Side-chain substitutions in a nanobody against a ferredoxin-type protein

The surface covered by the nanobody lay on a protein with a 2Fe-2S ferredoxin-type domain. It took in strands from both ends of the chain, the neighbouring loops and a short helical turn, and mixed small nonpolar side chains with charged ones. All structures were computed, and every verdict on binding came from a prediction of the interface rather than a measurement.

Target sequence: MKIVVADRDGVAHELDAVEGWRVMEIVRAHGVKLGAECGGSSVCGECRVRVAPEWQNKLHEPRDEELDRLDEHLAGDDERLSCQLIFSEELNGLTLSLPDAA

Starting nanobody: QVQLVESGGGLVQAGGSLRLSCAASGFTVDNKLMYWYRQAPGKEREWVAAIISIYGTTEYADSVKGRFTISRDNAKNTVYLQMNSLKPEDTAVYYCYVLMRRSYWGQGTQVTVSA

The two are predicted to dock like this:
């Protein structure tokens, strides 16, 4: 199973994914930089990812805490915190990019 | 400034073929996530095809597998969609799309397939 990620240079990576892992953990485990100082806490917002259009309606709704962090970073409607996304078989092929660093 | 400009759309009879082009500027297509989407009247925009790796790995929606081929020409910085065995159901505006730090869409090109 995999996720597909465009890094901050726009370069595409196919990353092997493990069910039950946070998407942030999968990205970091492959050495793709998310944010220099975020430990996976939803309070920092450093784990923001942009979600490809065909995947946007397949994710669970964000909780209020996540929405607050996204608003603080002026995130677009297509962004999520990758630490809040748990990889499962239903997300096989999930396609993301890394937006501008805040 | 990232730009995507589609061309090659038009009117074609069922069973016919068209090749769409997406000329990119402001970035190089060779290692990016490049996509074709389409939107038929009264329907939501749907994914059609993608190139998802520097090695040219391609993926297709089930509705177009075996009929459509996505490709790229890095020297021309252009992505193509070869559409064969066209059906009236393929009638839509076709959009080129790239996923980088931001999402970028072309303006679209109309494809109309007559019975």
């Amino acid at each position: 199973m995999k996720i597909v990620v465009a890094d901050r240079d726009g370069v595409a990576h196919e990353l092997d994914a493990v069910e039950g892992w946070r998407v942030m953990e999968i990205v970091r485990a492959h050495g793709v930089k998310l944010g220099a100082e975020c430990g996976g806490s939803s309070v920092c917002g450093e784990c923001r990812v942009r979600v490809a259009p065909e995947w946007q309606n397949k994710l669970h709704e964000p909780r209020d805490e996540e929405l607050d962090r996204l608003d603080e970073h002026l995130a677009g409607d297509d962004e999520r915190l990758s630490c809040q996304l748990i990889f499962s078989e239903e997300l096989n092929g999930l396609t993301l990019s890394l937006p501008d660093a805040a | 400034q990232v730009q995507l400009v589609e061309s090659g759309g038009g009117l074609v009879q069922a069973g016919g073929s068209l090749r769409l082009s997406c000329a990119a500027s402001g970035f190089t297509v060779d290692n990016k996530l490049m996509y074709w989407y389409r939107q038929a009247p009264g329907k939501e925009r749907e994914w059609v095809a993608a190139i998802i790796s520097i090695y040219g790995t391609t993926e297709y929606a089930d509705s177009v597998k075996g009929r459509f081929t996505i490709s790229r020409d890095n020297a021309k910085n252009t992505v193509y969609l070869q559409m064969n065995s066209l059906k009236p159901e393929d009638t839509a505006v076709y959009y080129c799309y790239v996923l980088m730090r931001r999402s970028y869409w072309g303006q679209g090109t109309q494809v109309t397939v007559s019975a």

Residues were numbered sequentially along each chain, without an antibody scheme. The binder's CDR1 and CDR2 lay against the target's N-terminal strands, CDR3 reached the C-terminal strand and nearby loops, and framework aromatics covered the target's Pro53 and Glu54. Each candidate was built on the best design so far, called the reference, and compared with it.

The first candidate carried S53G+Y97F. In CDR2, Ser53 had grazed the target's Glu14, while Tyr97 in CDR3 had rested on the target's Pro53. The pair ranked better and became the reference. Gly53 lay lightly against the target's Ala12, and Phe97 kept the proline contact, which needs no hydroxyl. Neither substitution could be credited alone.

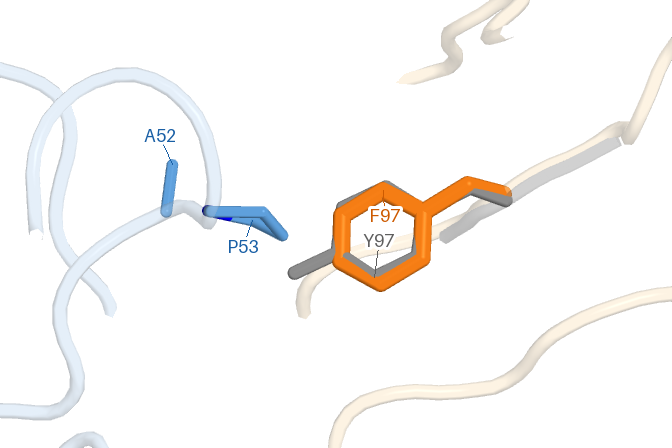
Y97F beside the target's Ala52 and Pro53, with the old side chain gray, the new one orange and target residues blue. These views use one predicted model apiece and draw its polar contacts as dashes; the text counts only contacts that most of the models share.

F97S+L99M altered two CDR3 residues: Phe97, on the target's Pro53, and Leu99, nestled among the target's Arg50, Ala52, Thr95, Leu96 and Ser97. The result was a large predicted loss. The serine made no lasting contact, and the methionine kept most of leucine's partners but traded the target's Thr95 for Val51. Losing the ring may have mattered, though the two effects were not separated.

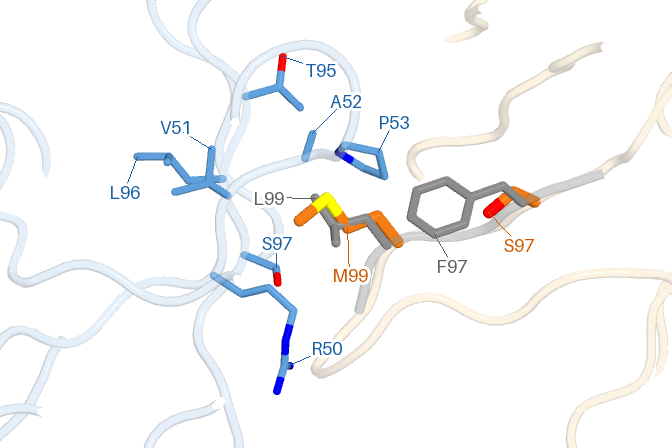
F97S+L99M with the target's Arg50 to Pro53 and Thr95 to Ser97.

S103T added a methyl group to a CDR3 serine that only brushed the target's Arg50 and Asp78. This candidate was a better predicted binder and was carried forward. Threonine touched the same residues just as lightly, so the contacts did not explain the gain.

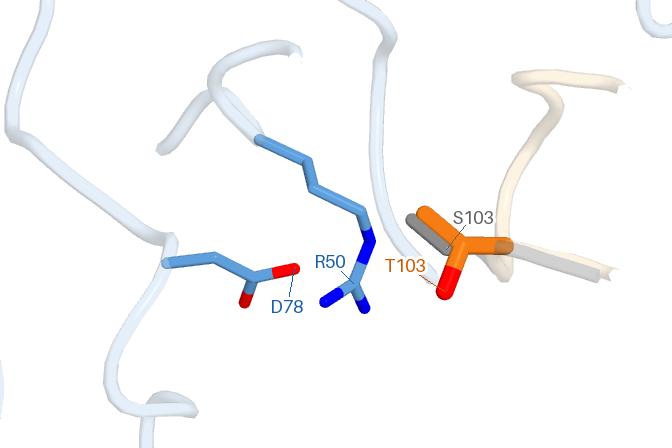
S103T near the target's Arg50 and Asp78.

In CDR1, L33V shortened a leucine that lay against the target's Val4 and Thr95. It was predicted to be harmless but no improvement, and was not kept. Valine only skimmed those residues and the target's Ala12, suggesting that close packing here was dispensable.

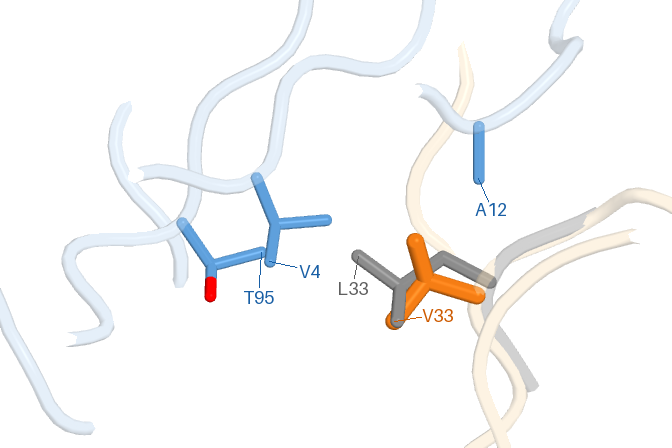
L33V with the target's Val4, Ala12 and Thr95.

T57H+L99N replaced CDR2's Thr57, which hydrogen-bonded to the target's Glu14, and Leu99, which sat against the target's C-terminal strand. The candidate ranked far worse. No reliable pose emerged, so new contacts could not be read. Either the loss of the hydroxyl or a polar amide in the leucine's place could have contributed.

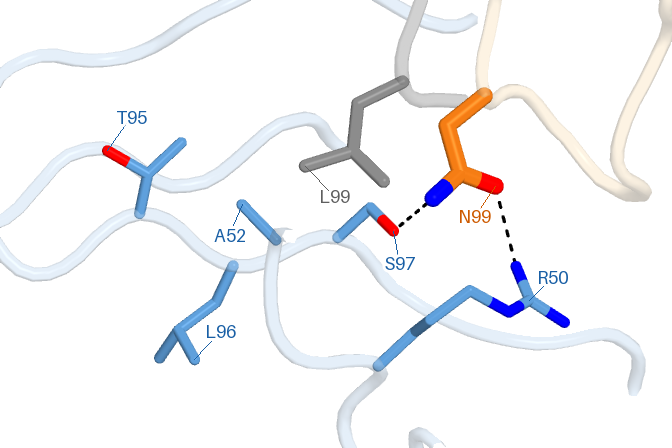
L99N with the target's Arg50, Ala52 and Thr95 to Ser97.

G53E put an acidic side chain where the binder's glycine had just reached the target's Ala12. It was predicted to be very harmful. Glutamate found no steady partner, and the binder's Thr57 stopped packing on the target's Glu14. The position may have had little room, and the nearby acid may have added repulsion.

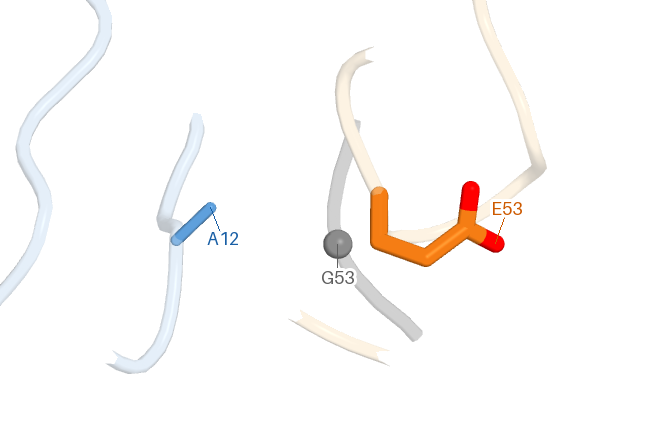
G53E beside the target's Ala12.

G53H gave the same glycine, next to the target's Ala12, an imidazole ring. This made a much poorer predicted binder. Histidine packed on the target's Glu14, but the binder's Thr57 lost both its hydrogen bond and its packing there. Bulk, even without negative charge, apparently disturbed the neighbouring contact.

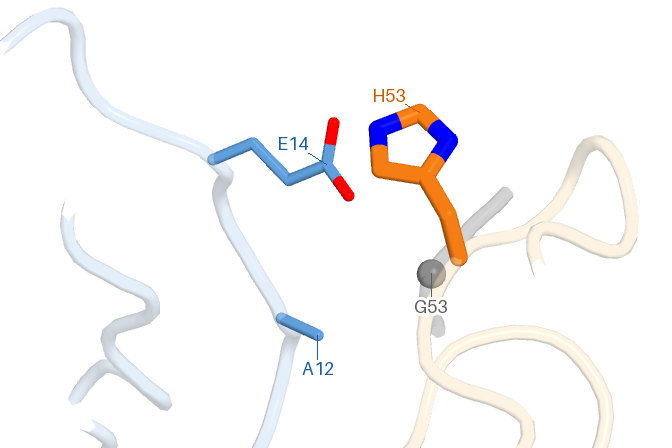
G53H with the target's Ala12 and Glu14.

L99V removed one carbon from the leucine lodged between the target's Arg50, Ala52 and C-terminal strand. A large predicted loss followed. Valine barely reached the target's Gly10, Arg50 and Ser97, and CDR2 lost packing on the target's Glu14. Nonpolar character was seemingly insufficient without leucine's reach and shape.

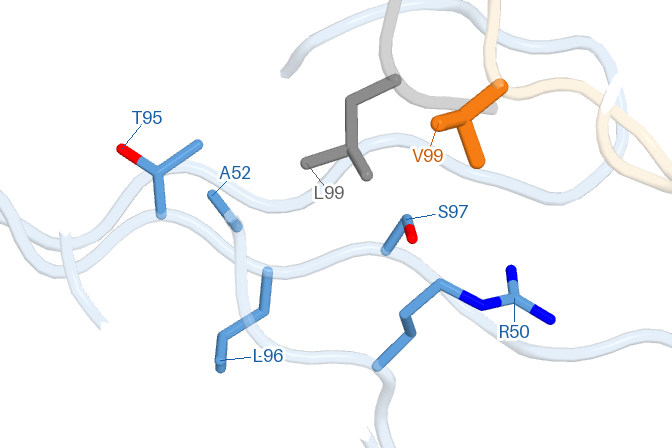
L99V with the target's Arg50, Ala52 and Thr95 to Ser97.

Y35F+G53P changed CDR1's Tyr35, in slight contact with the target's Ala52, Glu54 and Thr95, and Gly53, near the target's Ala12. The combination ranked worse. Phe35 settled on the target's Thr95, which the binder's Leu33 no longer packed against, and the new proline had no steady partner. Proline may have constrained CDR2, but its share of the loss was unknown.

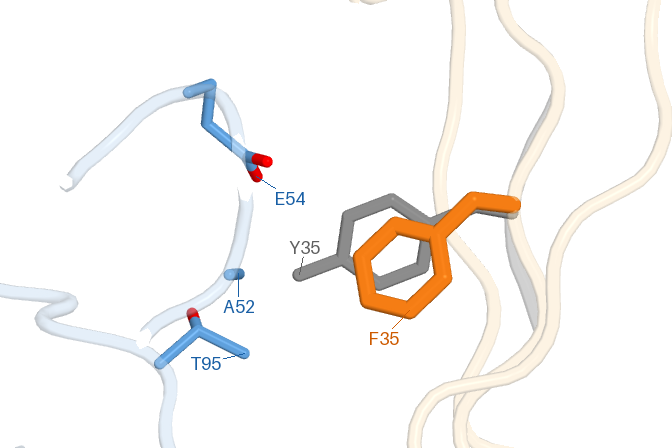
Y35F with the target's Ala52, Glu54 and Thr95.

T57I exchanged the threonine bonded to the target's Glu14 for a nonpolar residue with similar branching. The candidate was a poorer predicted binder. Isoleucine hardly touched the glutamate, and the binder's Ile52 lost its packing on the target's Val4 and Glu14. The hydroxyl had probably helped hold CDR2 against the strand.

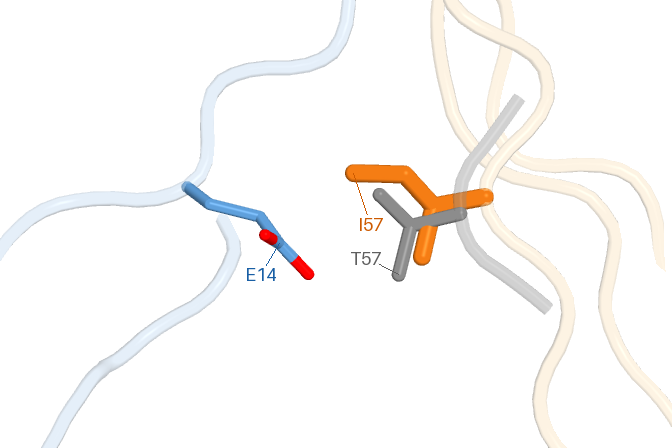
T57I beside the target's Glu14.

In CDR3, M100Y replaced a methionine that lay on the target's Gly10 and made a backbone hydrogen bond to the target's Ser97. The substitution was predicted to be highly harmful. The complex had no dependable pose; perhaps a rigid ring could not fit where the flexible chain had.

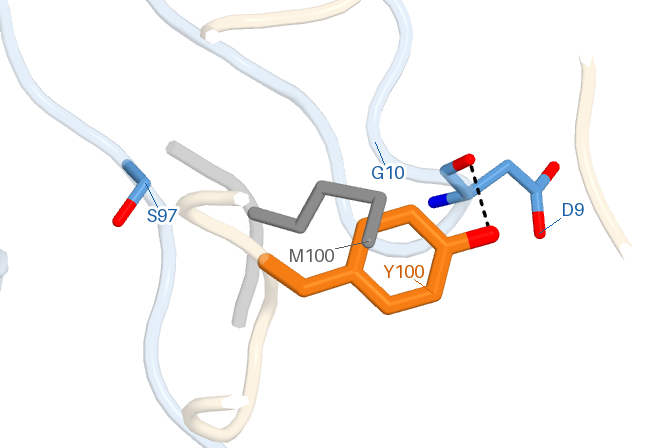
M100Y with the target's Asp9, Gly10 and Ser97.

L99R brought a positive charge to the leucine that packed on the target's Arg50, Ala52 and Thr95 to Ser97. It ranked far below the reference. The pose shifted, and the new arginine packed only on the target's Arg50, placing like charges together. Repulsion and the loss of leucine's fit were both plausible causes.

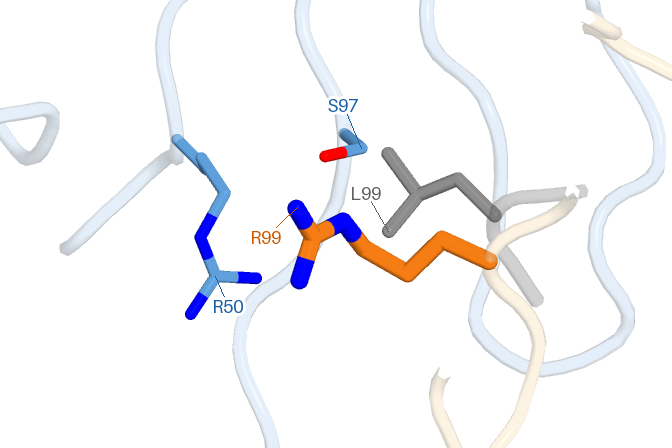
L99R with the target's Arg50 and Ser97, the old binder superimposed on the new pose.

R102E reversed the charge of a CDR3 arginine that formed a salt bridge with the target's Asp100. The ranking was essentially unchanged, and the reference stayed. Although glutamate now sat near a like charge, the prediction tolerated it, possibly because the site was exposed and the binder's Arg101 also paired with that aspartate.

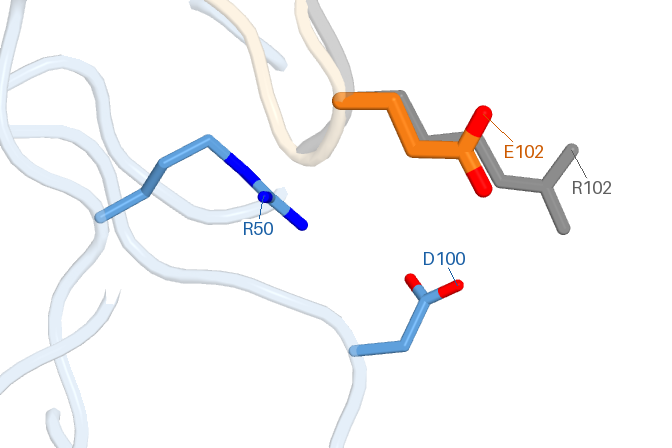
R102E with the target's Arg50 and Asp100.

L33H placed a polar ring at the leucine touching the target's Val4 and Thr95. The predicted loss was large, and the binder could not be placed with confidence. Since valine had been tolerated, histidine's shape or polarity was a likelier cause than the missing leucine contacts.

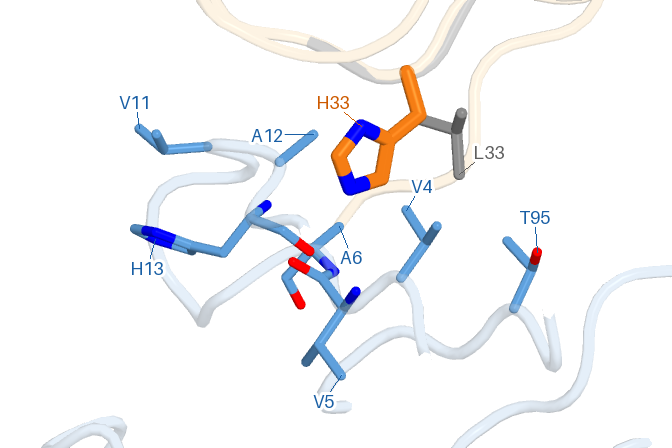
L33H with the target's Val4 to Ala6, Val11 to His13 and Thr95, superimposed on the earlier design's pose.

L99Y+R102G enlarged the leucine against the target's C-terminal strand and removed the arginine paired with the target's Asp100. This candidate was a far poorer predicted binder. Tyrosine hydrogen-bonded to the target's Ser97 and the backbone of Arg50 and Ala52, while glycine only grazed that Arg50. However, the binder's Tyr37 and Trp105 lost their packing on the target's Pro53. The larger ring may have pushed them away, although glycine could also have loosened CDR3.

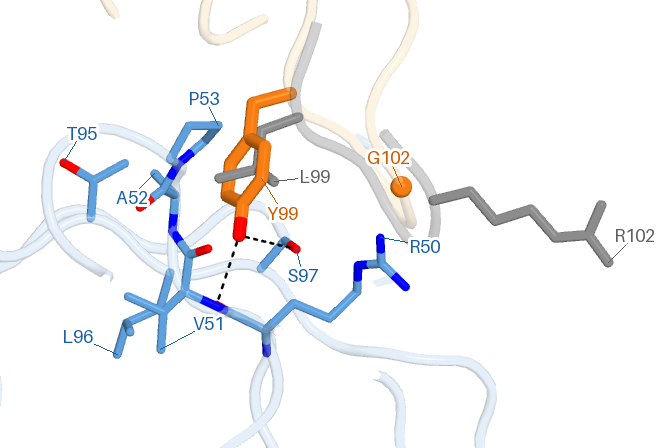
L99Y+R102G with the target's Arg50 to Pro53 and Thr95 to Ser97.

Y35S removed the ring of the tyrosine that brushed the target's Ala52, Glu54 and Thr95. It was predicted to be helpful, and the candidate became the reference. Serine made no steady contact, but the binder's Tyr37 gained packing on the target's Glu54, while Leu99 gave up packing on the target's Ala52. Less bulk may have let the framework settle closer.

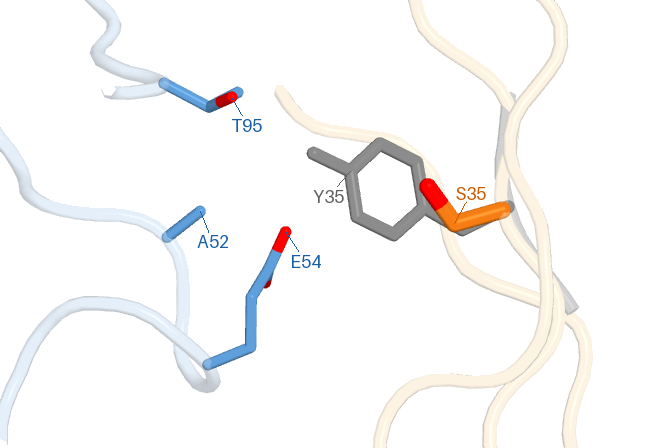
Y35S with the target's Ala52, Glu54 and Thr95.

N31W enlarged a CDR1 asparagine that rested on the target's Val11 and shared a backbone hydrogen bond with the target's Ala12. The candidate ranked much worse. Tryptophan preserved both interactions, leaving the loss unexplained by the contacts.

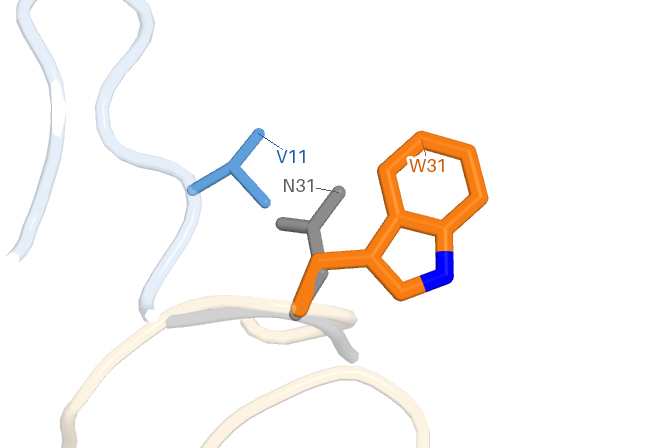
N31W beside the target's Val11.

The best design overall combined Y35S+S53G+Y97F+S103T. It was a far better predicted binder than the starting nanobody, and its interface was modelled with confidence.

Final nanobody: QVQLVESGGGLVQAGGSLRLSCAASGFTVDNKLMSWYRQAPGKEREWVAAIIGIYGTTEYADSVKGRFTISRDNAKNTVYLQMNSLKPEDTAVYYCFVLMRRTYWGQGTQVTVSA

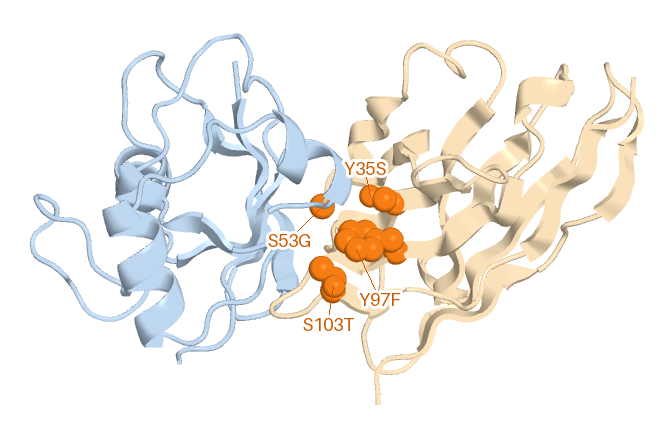
The whole final complex, with the target pale blue, the binder pale orange and side chains that differ from the start as orange spheres.

For this target, the predictions favored a closely fitted CDR3. Leucine at binder position 99 suited the target's Thr95 to Ser97 better than valine or arginine, and every candidate that replaced it ranked far worse. Methionine at 100 was preferred to tyrosine against the target's Gly10. The binder's Arg101 contacted the target's Arg8, Arg50, Pro99 and Asp100, but was never varied, whereas the salt bridge from position 102 appeared dispensable. Threonine was preferred to serine at 103.

Elsewhere, the favored design covered the target's Pro53 and Glu54 with aromatics at binder positions 37, 47, 97 and 105. It offered a hydroxyl at 57 to the target's Glu14 and an aliphatic side chain at 33 to the target's Val4. The predictions favored keeping positions 35 and 53 small, and avoiding tryptophan at 31, histidine at 33 and positive charge at 99, beside the target's Arg50.